# Designing a minibinder around an endonuclease's arginine

An arginine flanked by leucines, valines and prolines marks this site on an endonuclease from Pyramidobacter. Every binding effect and structure described here is calculated, not measured.

The target sequence: MYLGIDPGRQKFGWALGGAEGTFVASGIVPAEELEDFALRAARSCKGCEEWLLEGELPEDGKIAKVFCGNGTGHARFVQELERHFEVELVEELNTTLEARRLYWDMHPPRGLRRLVPLSLLVPPRCVDDLAAFCILRRALAAGAIE

The starting minibinder: SELAELIALFFRIIIVPYEDPDGDHTELKRLLQEAADRMAKFLKKLKKSDKKYSKKKYKKEQKLLSQMREAVDNNDFNKAIDLFDEILMLVMN

Structure prediction before any mutation:
Amino acid sequence: MYLGIDPGRQKFGWALGGAEGTFVASGIVPAEELEDFALRAARSCKGCEEWLLEGELPEDGKIAKVFCGNGTGHARFVQELERHFEVELVEELNTTLEARRLYWDMHPPRGLRRLVPLSLLVPPRCVDDLAAFCILRRALAAGAIE
Amino acid sequence: SELAELIALFFRIIIVPYEDPDGDHTELKRLLQEAADRMAKFLKKLKKSDKKYSKKKYKKEQKLLSQMREAVDNNDFNKAIDLFDEILMLVMN
């Protein structure tokens, strides 16, 4: 199991995925809870349960590696996460747009919202968790393409 | 008309995240609360003005409205918007 991280000043996104880039689970955490999150996630994937927004956590599973976005403020995240995991930095350009599209793939518009082009629909929640998954997916794809 | 105003409010609501992508969703929540309140008043007026208005339809509309309010209270805005849409579709049908 692999963990993606979208760093942020007030909150961060996390996502779990399999080796082939399969989506497993994701969520959003207040930035001040990073240490608690890292400790609980290091014990098992189930440790992320408090912050779960999407998907399902495996009953038993461990995080083999963390892929952390290189956005503003990432150094604090890398420093804390390296206490528990092997951490690799990943380019996160345009992950917000990609995350919005993924949201609508997971939550297709219904009824009258289907009349609006997807480019004009912004998800009615933060998508930092899906941005973290986009970061994870890029890291795994880059390893395969090399 | 009141129905036209509710439909306009629906489209206003779905545009708010586009206008304030970094926002805390305070305005989105406020508008959804307003939508629920105005829908409640509108449905009550429809029931009163048409004695043949389906009791079954009205009961379904009230159940959906209750679910919409709960979704708003829980900050589940995607669900609240879907429920608002579903009530509008019932009214228009």

That arginine is Arg113. The binder has 93 residues, so higher numbers always belong to the target, and lower ones to the binder unless stated otherwise. Each variant is made from the best design so far, the incumbent, and compared with it.

## The helices facing Leu112 and Arg113

What do p.Phe10Ala, p.Tyr18Phe and p.Asp85Tyr do together? Phe10 rests against Leu112 and Arg113, and Tyr18 against Leu120 and Val122. Asp85 touches Gly111 and Leu112, hydrogen-bonding to the latter's backbone. The variant falls far behind in the prediction, with no reliable placement on the target. Lost packing and a bulky replacement for aspartate may both contribute.

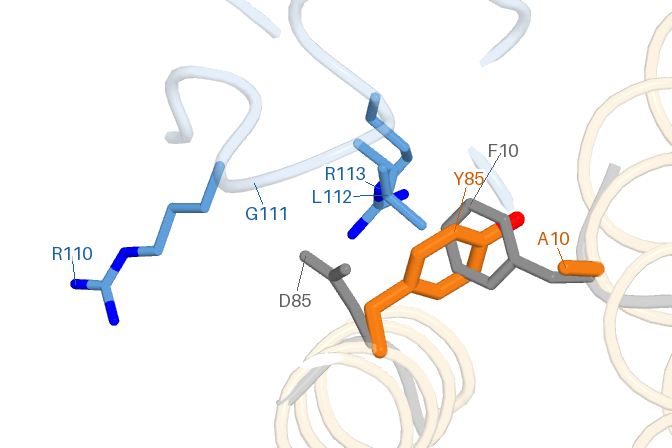
Mutations p.Asp85Tyr and p.Phe10Ala are overlaid on the earlier pose, with old side chains gray, new ones orange and target residues Arg110 to Arg113 blue. These views use one predicted model apiece and draw its polar contacts as dashes; a bond that most other predictions lack is treated as absent in the text.

How about p.Phe10Gly, p.His25Trp and p.Phe77Met? Phe10 meets Leu112 and Arg113, loop residue His25 meets Pro124 and Arg125, and Phe77 grazes Pro124. The calculation strongly disfavors this set and settles on no clear complex. Glycine removes a ring and could also loosen helix 1.

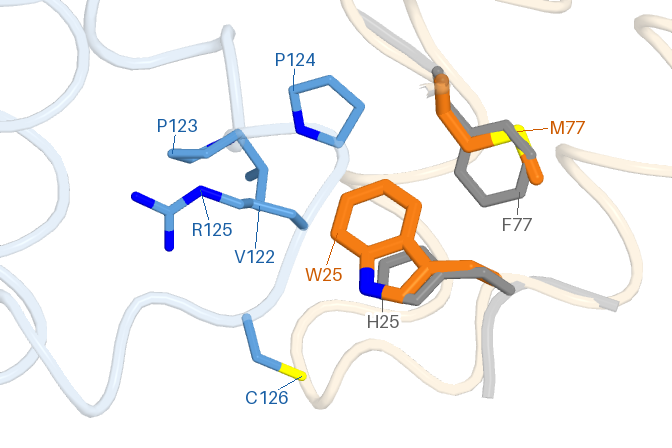
Mutations p.His25Trp and p.Phe77Met are overlaid on the earlier pose beside target Val122 to Cys126.

What follows from p.Phe10Tyr, p.Tyr18Asn and p.Asp82Ser? These alter the rings on Leu112 and Val122, along with Asp82, which forms a salt bridge with Arg113. The variant badly underperforms in silico, leaving its position uncertain. Serine cannot balance arginine's charge, which is one plausible cause.

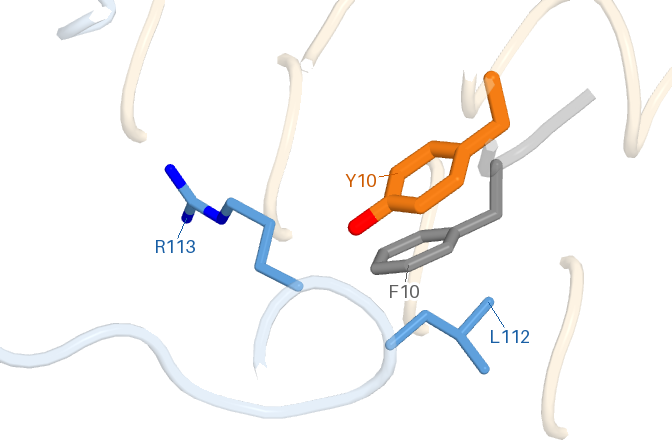
Mutation p.Phe10Tyr appears with target Leu112 and Arg113.

Where do p.Gln67Arg, p.Lys79Leu and p.Asp85Ser lead? Gln67 and Lys79 have no lasting target contact, while Asp85, on helix 4, bonds to Leu112's backbone. The variant comes out ahead in the prediction and becomes the incumbent.

Ser85 keeps that hydrogen bond. On helix 1, Phe11 gains Val116, and Ile14 gains Leu121 plus a backbone-to-backbone hydrogen bond with Val122. Meanwhile Phe10 leaves Arg113, and Pro17 and Ile81 leave Pro124. The smaller serine may let the binder settle differently, though no mutation is tested alone.

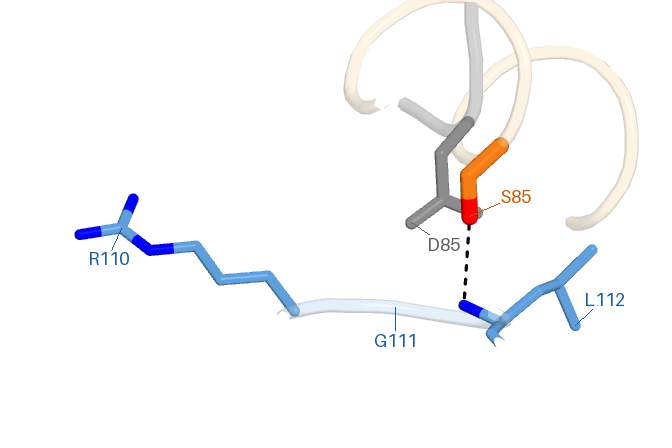
Mutation p.Asp85Ser appears with target Arg110, Gly111 and Leu112.

## The binder loop and the contacts around Pro124

What happens with p.Tyr18Lys, p.Pro21Glu and p.Leu88Phe? Tyr18 now only brushes Val122 to Pro124, Pro21 skims target Gln10, and Leu88 leans on Leu112. The combination is predicted to impair binding severely and yields no dependable complex. Phenylalanine might crowd Leu112, but the new loop charges could also matter.

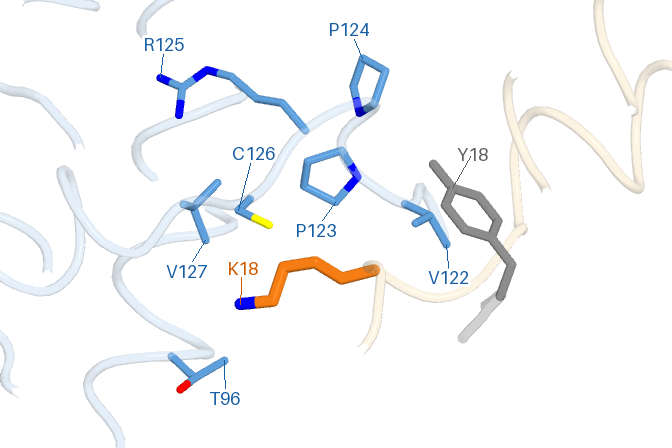
Mutation p.Tyr18Lys is overlaid on the earlier pose with target Thr96 and Val122 to Val127.

And if p.Tyr18Lys comes with p.Pro17Gln and p.Glu86Asp? Pro17 sits on Val122 beside the loosely engaged Tyr18, and Glu86 has no regular target partner. The calculation disfavors this variant. The binder shifts: Gln17 holds Val122, Lys18 meets Leu120 and Val122, and Asp86 forms a salt bridge with Arg110. However, Lys18 nears the positive Arg100, and Ile14 loses Arg113, Leu121 and its backbone bond. These costs may outweigh the new bridge and some fresh packing by helix 1.

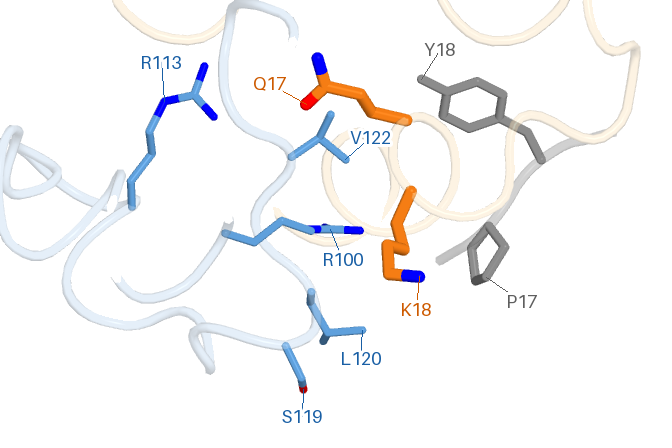
Mutations p.Tyr18Lys and p.Pro17Gln appear near target Arg100, Leu120 and Val122, with the old binder overlaid on the new pose.

How do p.Pro17Asp, p.Asn78Glu and p.Leu88Phe fare? Pro17 touches Val122 and Leu88 touches Leu112. Asn78 lies against Pro124 and hydrogen-bonds to Arg113 through both backbone and side chain. By the model, this variant is much less likely to bind, and no convincing arrangement emerges. Glutamate complements arginine's charge but may be too long here.

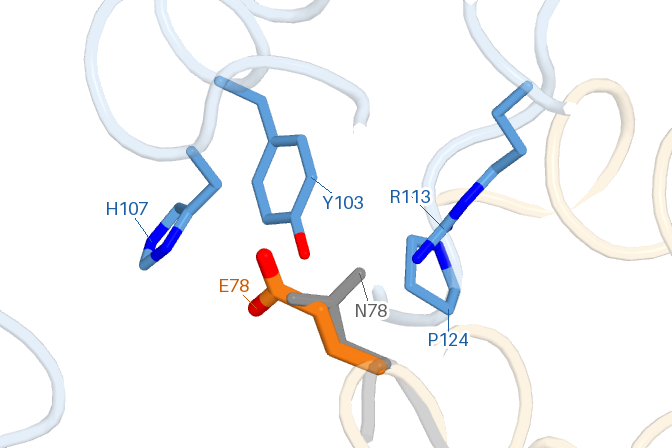
Mutation p.Asn78Glu is overlaid on the earlier pose among target Tyr103, His107, Arg113 and Pro124.

## The nonpolar surface flanking Arg113

What comes of p.Phe10Ile, p.Asp22Glu and p.Met89Leu? Phe10 and Met89 both contact Leu112, Met89 also reaches Gly111, and Asp22 grazes target Gln10. The prediction puts this variant far behind, without a trustworthy fit. Each swap preserves chemical class, suggesting that shape matters too.

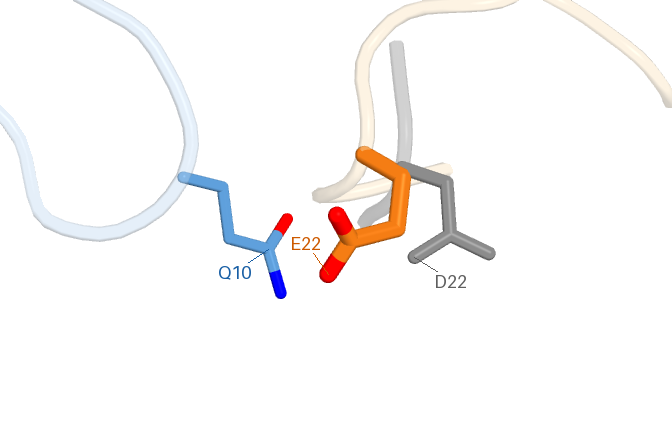
Mutation p.Asp22Glu is overlaid on the earlier pose beside target Gln10.

What about p.Phe11Glu, p.Asn78Met and p.Ser85Tyr? Phe11 covers Val116, while Asn78 and Ser85 hydrogen-bond to Arg113 and Leu112, respectively. This set heavily underperforms in silico and cannot be placed reliably. It probably mismatches the surface, offering charge to valine and a nonpolar side chain to arginine.

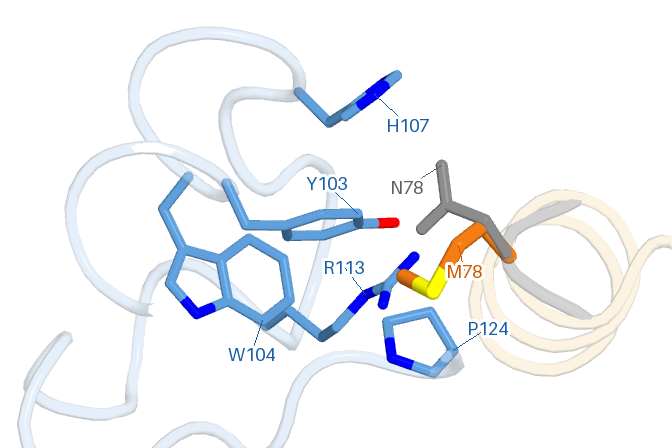
Mutation p.Asn78Met is overlaid on the earlier pose among target Tyr103, Trp104, His107, Arg113 and Pro124.

How does the design respond to p.Phe10Leu, p.Phe11Tyr and p.Val16Ala? The rings meet Leu112 and Val116, respectively, and Val16 just reaches Val122. The model rates binding far less likely and leaves the geometry unresolved. Helix 1 may need its unmodified phenyl rings, though no contacts are available to confirm this.

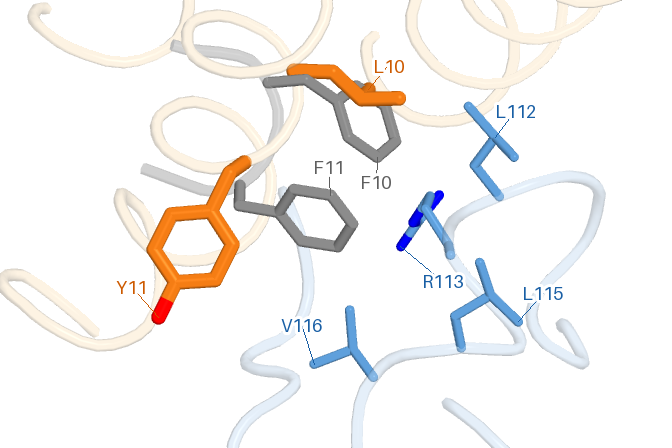
Mutations p.Phe11Tyr and p.Phe10Leu appear with target Leu112, Arg113, Leu115 and Val116.

What is the effect of p.Val16Phe, p.Leu28Ile and p.Asn78Gly? Val16 skims Val122, Leu28 on helix 2 contacts Pro124, and Asn78 engages both Pro124 and Arg113. The variant is strongly disfavored by the calculation. Phe16 remains peripheral, Ile28 and Gly78 miss Pro124, and Pro17 leaves Val122. Gly78 keeps only the backbone bond to Arg113. Losing the side-chain bond and the proline packing likely contributes.

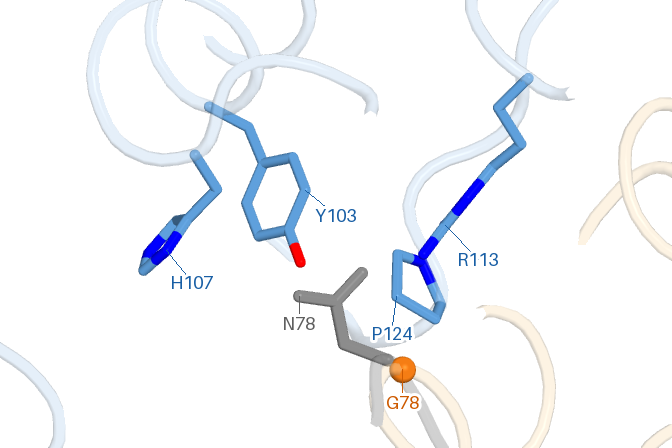
Mutation p.Asn78Gly appears with target Tyr103, His107, Arg113 and Pro124.

Where do p.Phe10Val, p.Ile15Asn and p.Leu88Val leave things? Phe10 and Leu88 share Leu112, and Ile15 lies on Val116. They are predicted to impair binding sharply, with no well-defined complex. Shorter or more polar side chains presumably cover this greasy patch poorly.

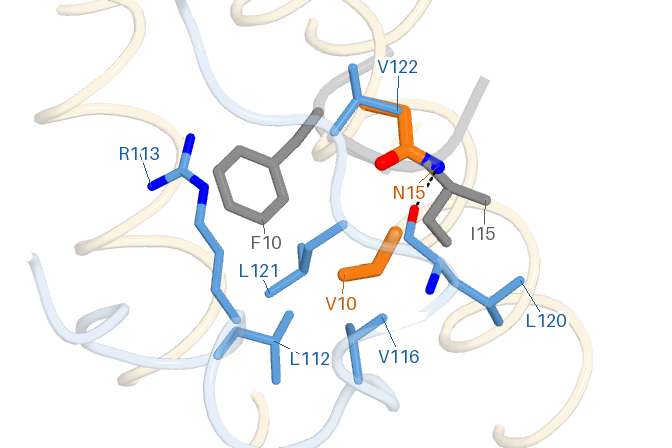
Mutations p.Ile15Asn and p.Phe10Val appear with target Leu112, Arg113, Val116 and Leu120 to Val122.

## The charged face and the rim of the interface

What results from p.Phe11Gln, p.Asp82Lys and p.Ser85Ala? Phe11 contacts Val116, Asp82 pairs with Arg113, and Ser85 bonds to Leu112's backbone. The variant lands far behind in the prediction, its placement unclear. Lysine could repel Arg113, while alanine lacks serine's hydrogen-bonding hydroxyl.

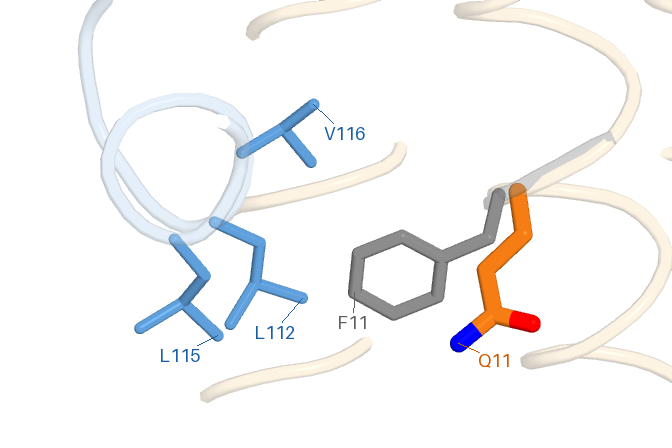
Mutation p.Phe11Gln is overlaid on the earlier pose beside target Leu112, Leu115 and Val116.

How do p.Tyr18Lys, p.Pro21Glu and p.Glu86Asp behave together? Tyr18 brushes Val122 to Pro124, Pro21 grazes target Gln10, and Glu86 lacks a consistent target contact. The calculation favors this variant, making it the incumbent. Asp86 and Asp82 both gain salt bridges to Arg110. Lys18 has no lasting contact, Glu21 skims Cys126, and Pro17 leaves Val122.

Pairing acids with Arg110 plausibly helps, but context matters. The Asp86 bridge also forms in the disfavored variant containing p.Pro17Gln, and these same loop mutations fare very poorly alongside p.Leu88Phe.

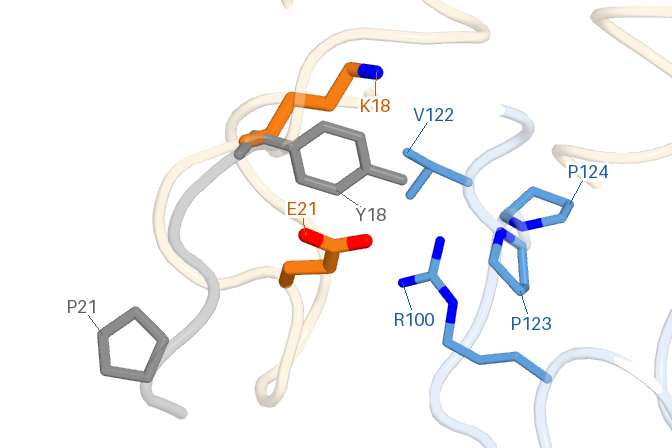
Mutations p.Tyr18Lys and p.Pro21Glu appear with target Arg100 and Val122 to Pro124.

What do p.Asn78Val, p.Ser85Asp and p.Ile87Leu bring? Asn78 holds Arg113 and Pro124, Ser85 bonds to Leu112, and Ile87 has no stable target contact. The variant underperforms in silico by a wide margin. Asp85 keeps the Leu112 bond and adds a salt bridge to Arg113, but Val78 retains only Pro124, which Leu28 loses. The new bridge apparently cannot replace asparagine's hydrogen bonds.

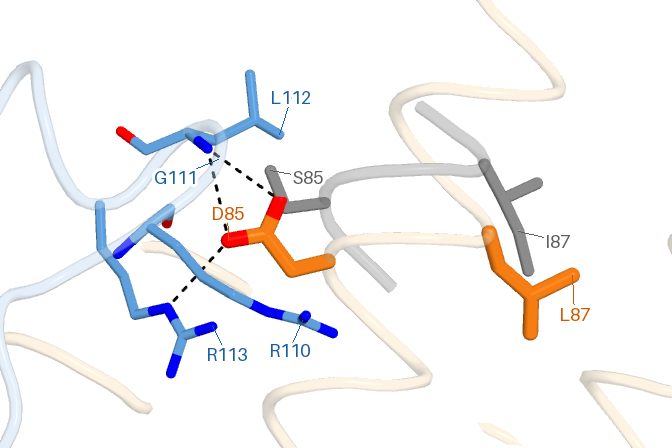
Mutations p.Ser85Asp and p.Ile87Leu appear with target Arg110 to Arg113.

What happens with p.Ile14Val, p.Asp22Glu and p.Leu88Met? Ile14 touches Arg113 and Leu121 and bonds to Val122's backbone, Asp22 makes a backbone hydrogen bond to target Lys11, and Leu88 meets Leu112. The prediction is roughly a tie, so the incumbent stays. Val14 and Met88 preserve their predecessors' contacts, which may explain the tolerance, while Glu22 only brushes target Lys11.

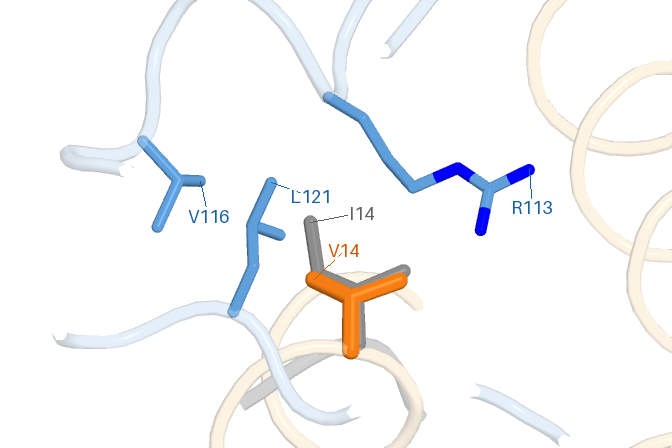
Mutation p.Ile14Val appears with target Arg113, Val116 and Leu121.

## The whole interface

The best design carries p.Tyr18Lys, p.Pro21Glu, p.Gln67Arg, p.Lys79Leu, p.Asp85Ser and p.Glu86Asp. It far outperforms the start in silico, and its interface is confidently modelled.

Its sequence: SELAELIALFFRIIIVPKEDEDGDHTELKRLLQEAADRMAKFLKKLKKSDKKYSKKKYKKEQKLLSRMREAVDNNDFNLAIDLFSDILMLVMN

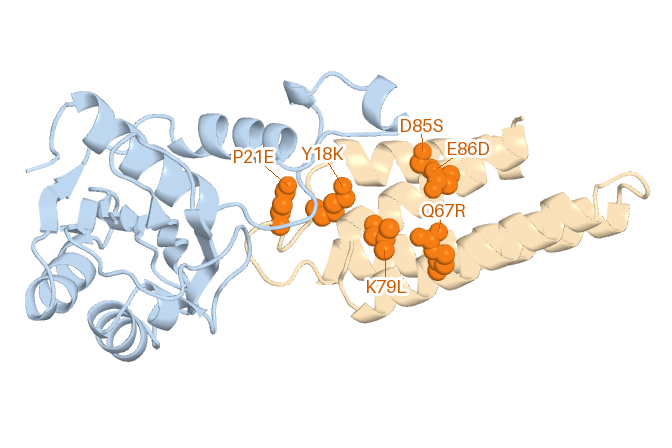
The final complex shows the target in pale blue and the binder in pale orange, with side chains that differ from the start as orange spheres.

Because the mutations come in groups, preferences at single positions are inferences. The predictions favor nonpolar cover for the target's hydrophobic residues: Phe10, Leu88, Met89 and Met92 on Leu112, Phe11 and Ile15 on Val116, and Leu28 on Pro124. Methionine appears acceptable at 88, as does valine at 14, where the backbone bonds to Val122.

For polar contacts, they favor asparagine at 78 for Arg113, aspartate at 82 for both Arg110 and Arg113, aspartate at 86 for Arg110, and a small hydrogen-bonding serine at 85. They disfavor variants that replace Phe10, Phe11 or Asn78, remove the negative charge at 82, or put aromatic bulk at 85 or 88.